A tyrosine on a helix of the target is the landmark of this site, a broad aromatic ring with a polar hydroxyl, and the starting binder crowds around it. The target is a polymerase beta nucleotidyltransferase domain-containing protein from Campylobacterales, and the sequence used may be one domain of it.

Target sequence: MKLIPTKNQAIINILQEYFRNQSFTFVLLFGSYANGTQSEMSDIDIGLFFSEEVDYMELGYHTAKLSSLLDKKVDLISLNDLYKKDPLIAFEILDNHQCLVCNNQEKYIRFKTVTQLAYLDNKPLIELNRANLLKRIEQKNTIGKRNYVREN

The binder is a 90-residue minibinder.

Starting binder sequence: MSKEELIEKLRELKKLAEEKGDTESAQILEIVIRQLEELPDNEDVLWGAEELISYFDRAFGEGVPVDFRKRNQLFAYFMYNVEKARKELQ

Predicted complex (target, then binder):
Amino acid sequence: MKLIPTKNQAIINILQEYFRNQSFTFVLLFGSYANGTQSEMSDIDIGLFFSEEVDYMELGYHTAKLSSLLDKKVDLISLNDLYKKDPLIAFEILDNHQCLVCNNQEKYIRFKTVTQLAYLDNKPLIELNRANLLKRIEQKNTIGKRNYVREN
Amino acid sequence: MSKEELIEKLRELKKLAEEKGDTESAQILEIVIRQLEELPDNEDVLWGAEELISYFDRAFGEGVPVDFRKRNQLFAYFMYNVEKARKELQ
Repeated sequence: MKLIPTKNQAIINILQEYFRNQSFTFVLLFGSYANGTQSEMSDIDIGLFFSEEVDYMELGYHTAKLSSLLDKKVDLISLNDLYKKDPLIAFEILDNHQCLVCNNQEKYIRFKTVTQLAYLDNKPLIELNRANLLKRIEQKNTIGKRNYVREN
Repeated sequence: MSKEELIEKLRELKKLAEEKGDTESAQILEIVIRQLEELPDNEDVLWGAEELISYFDRAFGEGVPVDFRKRNQLFAYFMYNVEKARKELQ
């Protein structure tokens, strides 16, 4: 199929080609670039599912290389055990992403299934934490008129 | 700050991260230490390390969990400068 790339599609094509030559189990685009709400200053958000143990040196290397290649801020995170670290972010990715590369469909499906189950198990806590975050933001705005320069 | 002072501070932060059970931050801080030890002094690389130290000082001082996405961005900035510095040595 021969489609003329849009702005977002050109970046997606570059990312797909870049990661096709890597050994990640799957790679997901998420955030504003995945749902088309990006601005010029938006980060390109990418999740990597490592085939083995997460290698933070490799993660830093790819972040730096992709940021240079695209001349844009790239935010890479590991998807391995993400549901244990931050179920809310994991669910947001599950709900709104584009798969750039998938080298193992069974593991990709399992990631989605485990993430969904973890969200259901943590739903009351996630709602409480979101409410507490909003309360802290409101408190900072009230204190922020007094403490604005200190928060930076 | 001198390179040696930055490394000492990074070691202290790594120990704090380990005590808090934040093994990912501890691994990242160890990588930063190793890069500083392996490279000649470079102003941009040292600046990147200082940004990471400033973030961890604030996060640990306020007693809040490390925001791993913010940490990863600061680490990516550090690694960008490391990559640039290594190219200049070629």

That tyrosine is the target's Tyr56. In the starting model the binder's Glu24, on its second helix, hydrogen-bonds to it and pairs with the target's Lys85, while the binder's Ile28 and Ile31 lie against the ring. The binder's fourth helix covers the rest of the site: Phe68 sits among the target's Ile77, Leu82, Asp86 and Ile89, and Arg69 forms salt bridges with the target's Asp45 and Asp75. Nothing here was measured: the structures are models, and every verdict on binding is a prediction read from the modelled interface.

The first variant put leucine in place of Arg58, on the binder's third helix. It was predicted to strengthen binding, and became the running best. Neither arginine nor leucine made a steady contact with the target, so the contacts do not explain the gain. Any benefit may lie within the binder itself.

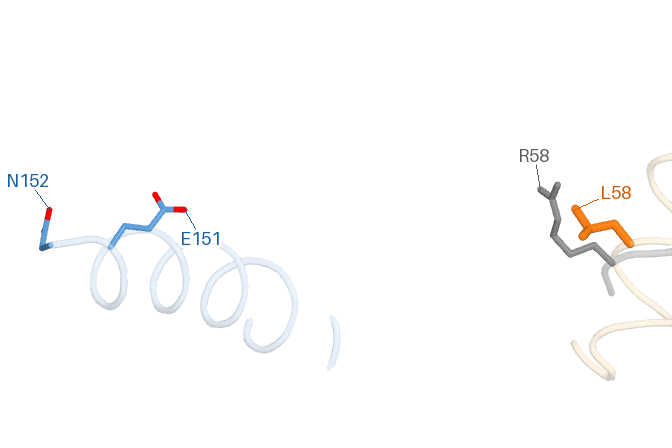
Close-up of leucine in place of the binder's Arg58, with the old side chain in gray, the new one in orange and the target's Glu151 and Asn152 in blue. The close-ups each come from a single predicted structure, whose polar contacts are dashed; only those that persist from model to model count as bonds in the text.

The next variant carried two replacements: lysine in place of Gln35, on the second helix, and histidine in place of Arg69, on the fourth. The modelled interaction became much weaker, and the running best was kept. Gln35 had only grazed the target's Met57, whereas Arg69 had held salt bridges with the target's Asp45 and Asp75. The variant gave no reliable binding pose, so its new contacts cannot be read. Losing arginine's firm positive charge beside two acidic residues is a plausible cause, but the two replacements were not separated.

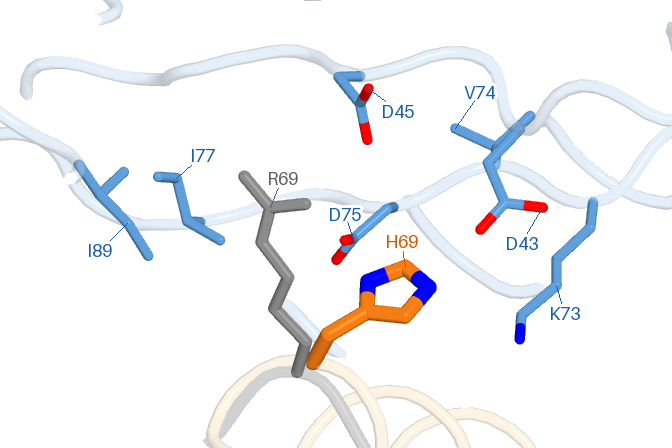
Close-up of histidine in place of the binder's Arg69, laid onto the earlier design's pose, with the target's Asp43, Asp45, Lys73, Val74, Asp75, Ile77 and Ile89.

Aspartate in place of Tyr77, on the fourth helix, came next. It was predicted to be very harmful, and was not carried forward. Tyr77 had no steady contact with the target, and the model with aspartate did not settle into a trustworthy pose. The contacts therefore leave the size of the drop unexplained.

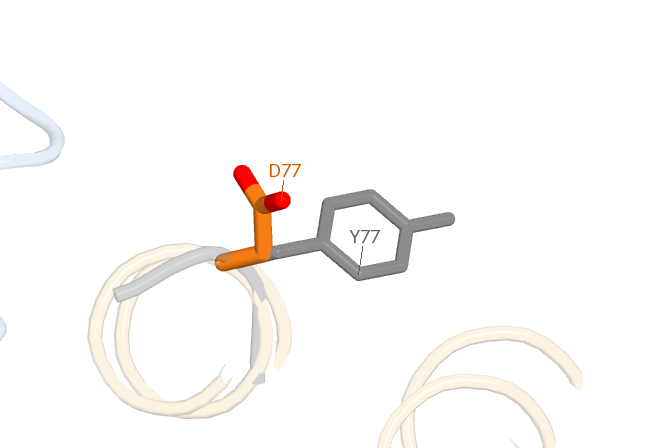
Close-up of aspartate in place of the binder's Tyr77, laid onto the earlier design's pose, with no target residue close enough to be drawn.

One position earlier on the same helix, a variant placed asparagine in place of Ala76. This one ranked higher and became the running best. Alanine had only rested against the target's Thr63. Asparagine kept that contact and added side-chain hydrogen bonds to Thr63, to Asp75 and to the backbone of Leu76, all on the target. The binder also shifted in its pose: Arg71 gained a hydrogen bond to the target's Tyr56 and Arg69 a salt bridge with Glu92, while Phe68 lost Ile89, Gln73 lost Lys73 and Met79 lost Met57. The likely reason for the gain is that a small polar side chain suits a patch rich in hydrogen-bonding groups.

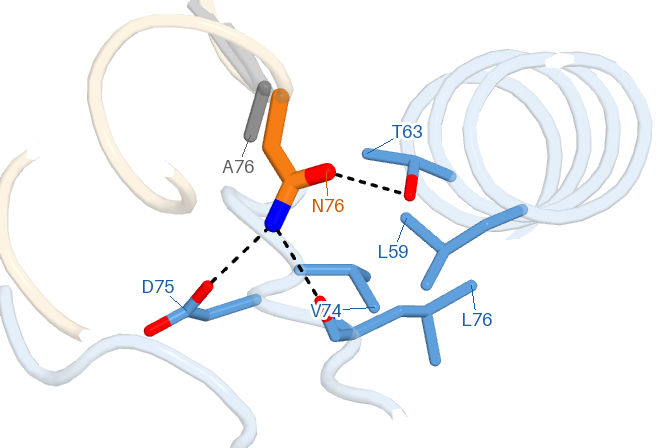
Close-up of asparagine in place of the binder's Ala76, with the old binder laid onto the new pose and the target's Leu59, Thr63, Val74, Asp75 and Leu76.

Two replacements then arrived together: valine in place of Ile31, on the second helix, and asparagine in place of Asp67, in the loop leading into the fourth. The pair was predicted to be helpful, and both were carried forward in the running best. Valine still lay against the target's Tyr56 and Met57, as isoleucine had. Asp67 had sat near the target's Asp86, two negative charges close together, and asparagine made no steady contact. Relief of that repulsion may have contributed, but the variant cannot say which replacement mattered.

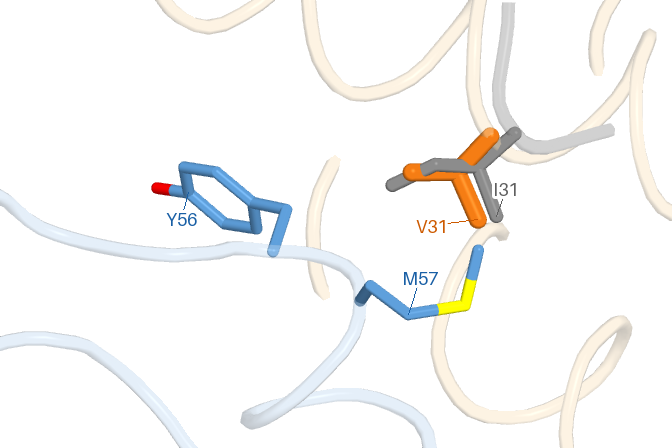
Close-up of valine in place of the binder's Ile31, with the target's Tyr56 and Met57.

Leucine in place of Tyr80, on the fourth helix, was tried next. Binding was predicted to weaken, so the tyrosine stayed. Tyr80 had lain against the target's Ser67; leucine made only slight contact with Ala64 and Ser67. The smaller side chain probably covers less of this stretch of the target helix.

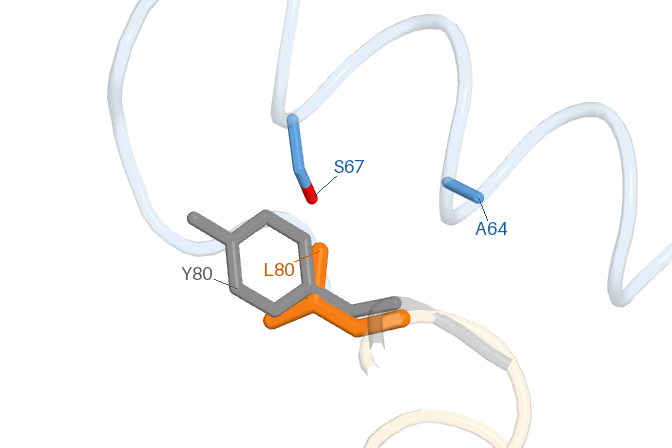
Close-up of leucine in place of the binder's Tyr80, with the target's Ala64 and Ser67.

Another variant had tryptophan in place of Phe68, at the start of the fourth helix. It ranked lower, and the running best did not change. Locally, tryptophan looked well placed: it kept phenylalanine's contacts with the target's Ile77, Leu82, Lys85 and Asp86, reached Ile89, and added a hydrogen bond to Asp86. Elsewhere, though, the binder's Gln27 lost its hydrogen bond to the backbone of the target's Tyr56, Arg71 lost its own to Tyr56, and Arg71 came near the like-charged Lys85. The larger ring system may have cost more around Tyr56 than it earned locally.

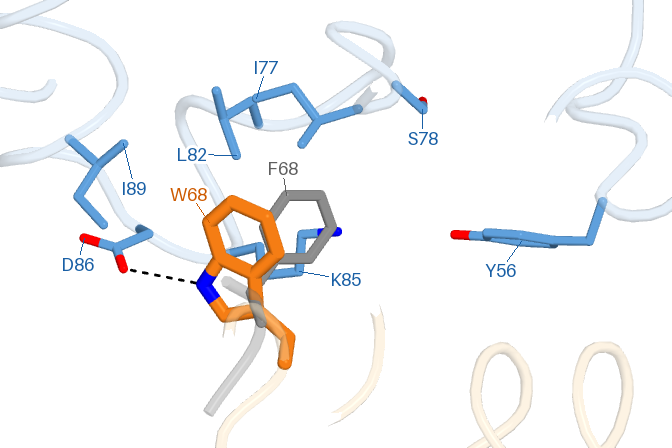
Close-up of tryptophan in place of the binder's Phe68, with the target's Tyr56, Ile77, Ser78, Leu82, Lys85, Asp86 and Ile89.

At the landmark tyrosine itself, aspartate in place of Glu24 was tested. The replacement was predicted to be harmless but no improvement, and glutamate was retained. Aspartate kept the hydrogen bond to the target's Tyr56 and the salt bridge with Lys85, losing only the packing against Lys85. Keeping the negative charge appears to matter more here than the exact length of the side chain.

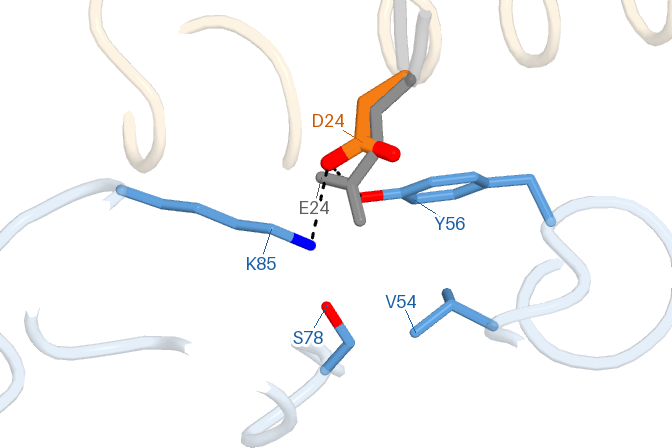
Close-up of aspartate in place of the binder's Glu24, with the target's Val54, Tyr56, Ser78 and Lys85.

Aspartate in place of Tyr77 was then tried again, now on the updated running best. This time it was predicted to strengthen binding, and it was carried forward. In this pose aspartate formed a salt bridge with the target's Lys73, although it also sat near the like-charged Asp75. Phe68 regained Ile89, while Arg69 lost its salt bridge with Asp45 and Asn76 its hydrogen bond to Asp75. The opposite charge of Lys73 is the probable attraction. The same replacement had failed in the earlier background, so its value seems to depend on the changes made since, though which of them matters is unknown.

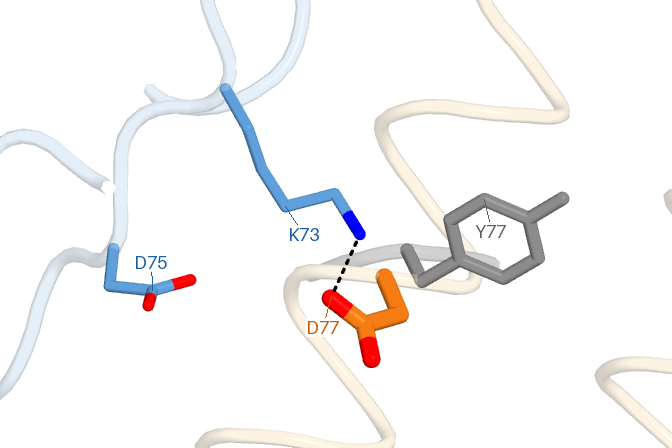
Close-up of aspartate in place of the binder's Tyr77, with the target's Lys73 and Asp75.

Phe68 was revisited with tyrosine in its place. The modelled interaction got weaker, and phenylalanine remained. Tyrosine gained a side-chain hydrogen bond to the backbone of the target's Ser78 but lost contact with Ile89. Packing also thinned elsewhere, between the binder's Asp77 and the target's Lys73, Met79 and Thr63, and Glu83 and Ser68. An added hydroxyl may fit poorly beside so many nonpolar neighbours, and its new hydrogen bond did not make up the difference.

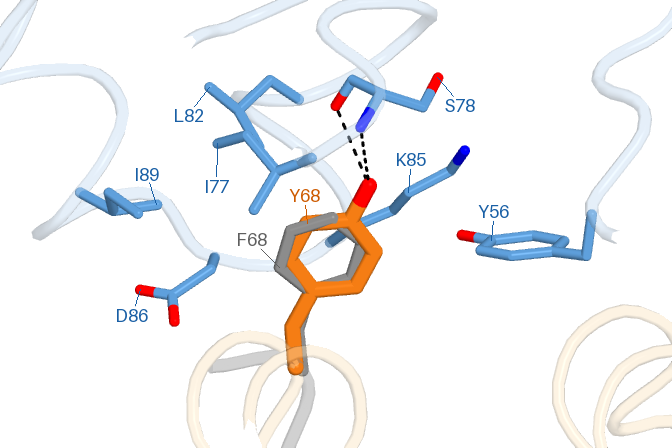
Close-up of tyrosine in place of the binder's Phe68, with the target's Tyr56, Ile77, Ser78, Leu82, Lys85, Asp86 and Ile89.

Proline in place of Asp41, in a binder loop, followed. Its ranking was essentially level with the running best, which was left as it was. Neither residue had a steady contact with the target, which fits the absence of any clear effect.

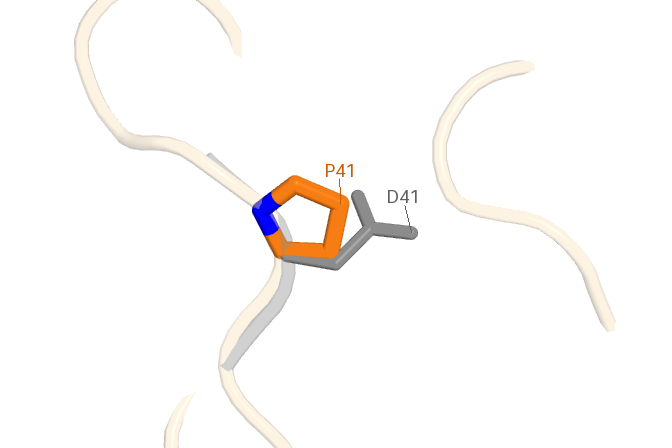
Close-up of proline in place of the binder's Asp41, with no target residue close enough to be drawn.

The loop before the fourth helix was altered again, with glutamate in place of Asn67. Predicted binding hardly moved, and asparagine was kept. Neither side chain held a steady contact with the target. Since a negative charge was tolerated here, the earlier idea that removing Asp67's charge brought a benefit looks less secure.

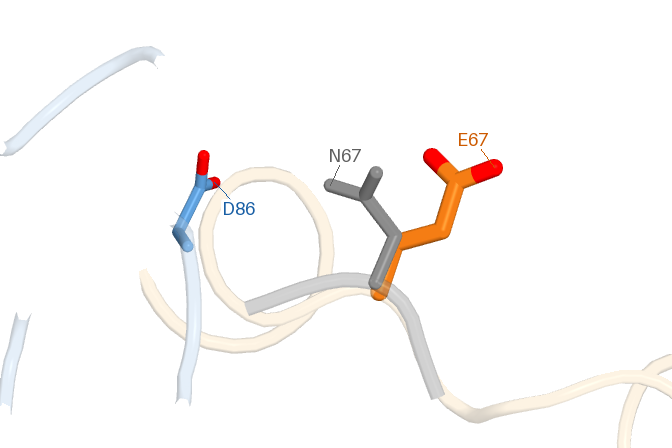
Close-up of glutamate in place of the binder's Asn67, with the target's Asp86.

A double variant combined tyrosine in place of Phe68 with phenylalanine in place of Met79, both on the fourth helix. It was predicted to be harmful, and neither replacement was kept. Tyr68 again hydrogen-bonded to the backbone of the target's Ser78, but lost both Ile77 and Ile89. Phe79 still lay against Gly60 and Thr63, as methionine had. Tyrosine at 68 had already ranked lower alone, so it may account for the drop; the effect of phenylalanine at 79 remains unresolved.

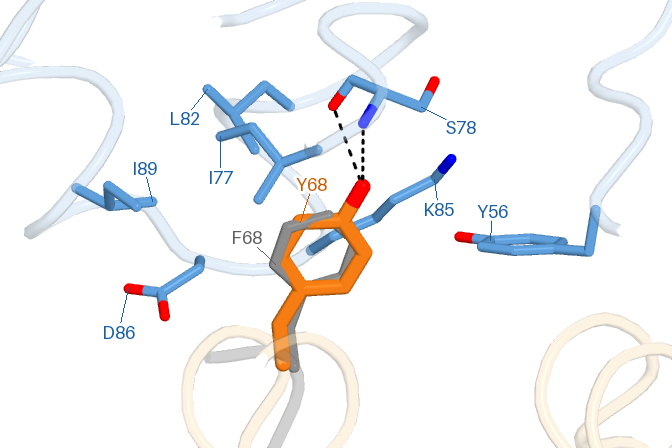
Close-up of tyrosine in place of the binder's Phe68, with the target's Tyr56, Ile77, Ser78, Leu82, Lys85, Asp86 and Ile89.

Tyrosine in place of Phe68 was next paired with aspartate in place of Glu24. The pair ranked lower, and the running best stood. Asp24 kept its polar contacts with the target's Tyr56 and Lys85, and Tyr68 once more gained the Ser78 backbone while losing Ile89. The binder's Arg34 also lost its packing against the target's Met57. Aspartate at 24 had been neutral by itself and tyrosine at 68 unfavourable, so the result is in line with the tyrosine being the costly half.

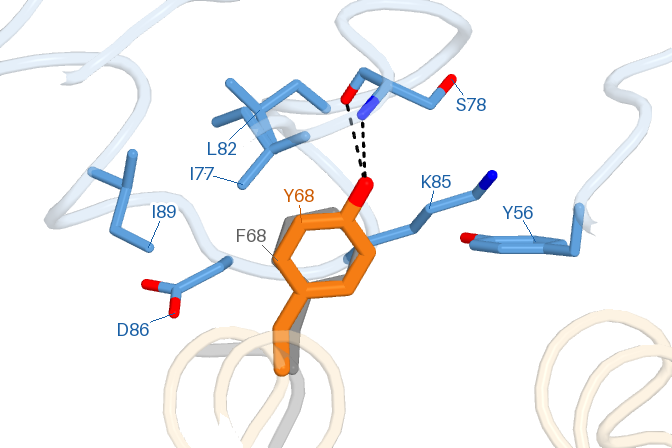
Close-up of tyrosine in place of the binder's Phe68, from the variant that also changed Glu24, with the target's Tyr56, Ile77, Ser78, Leu82, Lys85, Asp86 and Ile89.

Serine in place of Met79 tested that position alone. Weaker binding was predicted, and methionine stayed. Serine still touched the target's Gly60 and Thr63, and the binder's Gln27 gained contact with Asp55, while Asp77 lost its packing against Lys73. A short polar side chain probably buries less nonpolar surface than methionine does, even against the same neighbours.

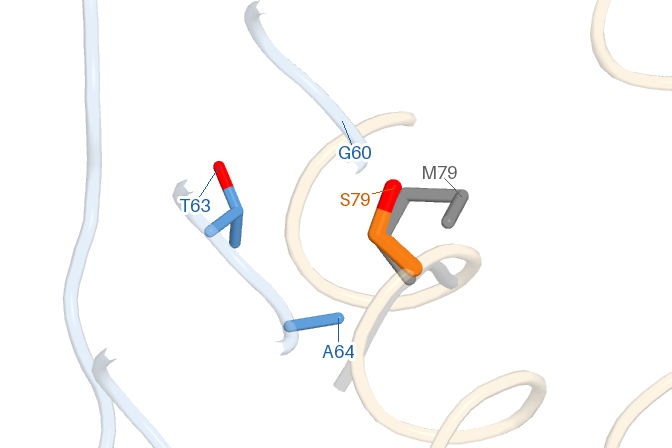
Close-up of serine in place of the binder's Met79, with the target's Gly60, Thr63 and Ala64.

Near the end of the fourth helix, a variant had tyrosine in place of Lys87. This was predicted to be harmful and was not carried forward. Lys87 had hydrogen-bonded to the target's Ser68; tyrosine made no steady contact. Asn76 regained a hydrogen bond to the target's Asp75, but Phe68 lost Ile89 and Asp77 its packing against Lys73. The missing polar contact at Ser68 is the simplest explanation.

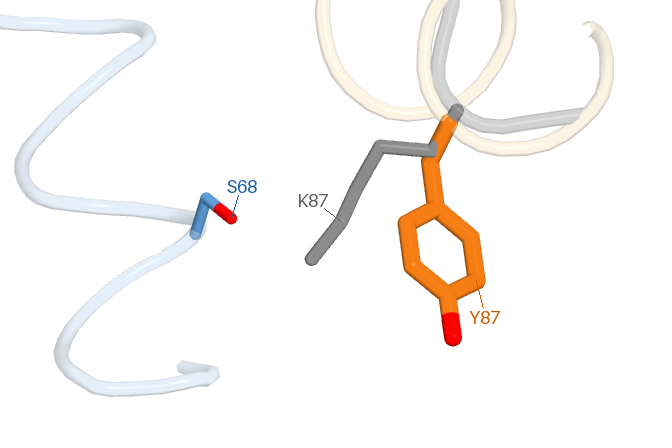
Close-up of tyrosine in place of the binder's Lys87, with the target's Ser68.

Serine in place of Asn72 and lysine in place of Asn76 were introduced together, one turn apart on the fourth helix. Predicted binding weakened greatly, and both asparagines stayed. Asn72 had made only light contact with the target's Tyr56 and Ile77, and serine gained a hydrogen bond to Asp75. Lysine at 76 formed a salt bridge with Asp43, but gave up asparagine's hydrogen bonds to Thr63 and the Leu76 backbone. Around the target's Tyr56, Gln27 and Arg71 also lost hydrogen bonds. The longer, charged lysine may not replace what asparagine offered, though the two changes cannot be told apart.

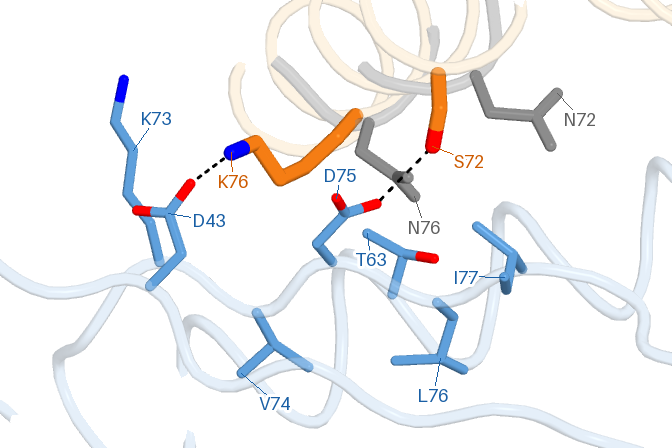
Close-up of serine in place of the binder's Asn72 and lysine in place of its Asn76, with the target's Asp43, Thr63, Lys73, Val74, Asp75, Leu76 and Ile77.

Tyrosine in place of Phe75, in the middle of the fourth helix, was also examined. It made no real difference to the ranking, and phenylalanine was kept. Tyrosine preserved the packing against the target's Tyr56, Leu59 and Gly60 and added a side-chain hydrogen bond to the backbone of Tyr56. Meanwhile Glu24 lost its packing against Lys85, and Gln27 its hydrogen bond to the backbone of Val54. Those gains and losses may roughly cancel.

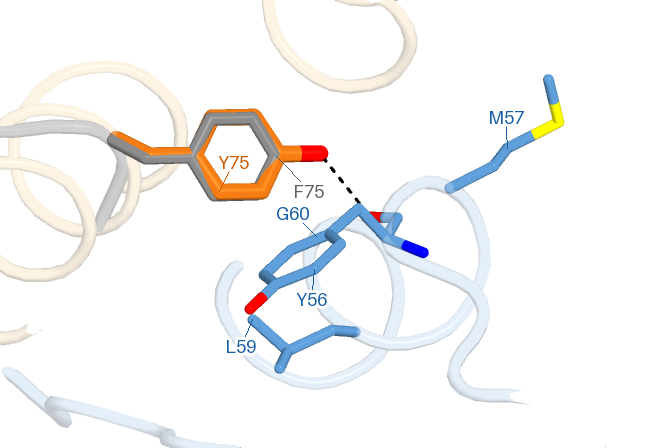
Close-up of tyrosine in place of the binder's Phe75, with the target's Tyr56, Met57, Leu59 and Gly60.

The overall best was therefore the running best set by aspartate at 77. It carries Val31, Leu58, Asn67, Asn76 and Asp77, was predicted to bind far better than the starting design, and has a confidently modelled interface.

Final binder sequence: MSKEELIEKLRELKKLAEEKGDTESAQILEVVIRQLEELPDNEDVLWGAEELISYFDLAFGEGVPVNFRKRNQLFNDFMYNVEKARKELQ

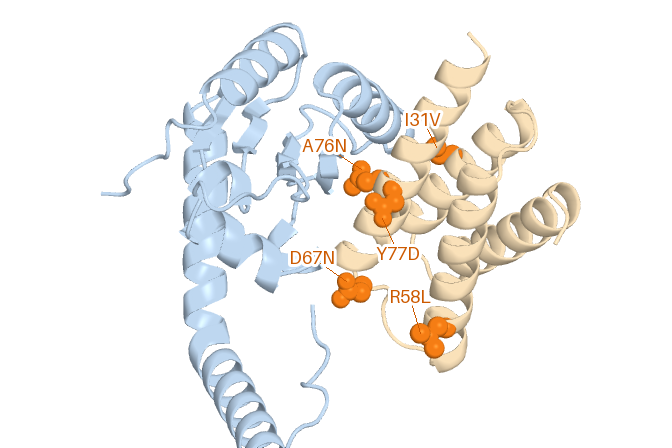
The whole final complex, with the target in pale blue, the binder in pale orange, and the side chains that differ from the start as orange spheres.

What this target wants from a binder, as far as the predictions go, is a mostly nonpolar face edged with well-placed polar groups. Around the target's Tyr56 and Lys85 they favor an acid at binder position 24, where glutamate and aspartate ranked alike, with Gln27 and Arg71 adding hydrogen bonds and Ile28 packing. An aromatic ring suits position 75, with or without a hydroxyl.

Beside the target's Ile77, Leu82 and Ile89, they favor phenylalanine at 68 over both tyrosine and tryptophan, even though each of those gained a hydrogen bond. Methionine at 79 is favored over serine against Gly60 and Thr63, with phenylalanine there still unresolved. Tyrosine at 80 is preferred to leucine near Ser67, and lysine at 87 to tyrosine near Ser68.

Near Thr63 and the Leu76 backbone, asparagine at 76 is favored over alanine, and probably over lysine, which was tested only alongside another change. Aspartate at 77 can pair with Lys73, but only in a background that accommodates it. Arginine at 69 looks worth keeping near the target's acidic residues, although its one replacement was also part of a pair.

The predictions advise against trading nonpolar contact for a single new hydrogen bond, and against judging a replacement by its local contacts alone. They also suggest retesting a failed replacement once its surroundings have changed.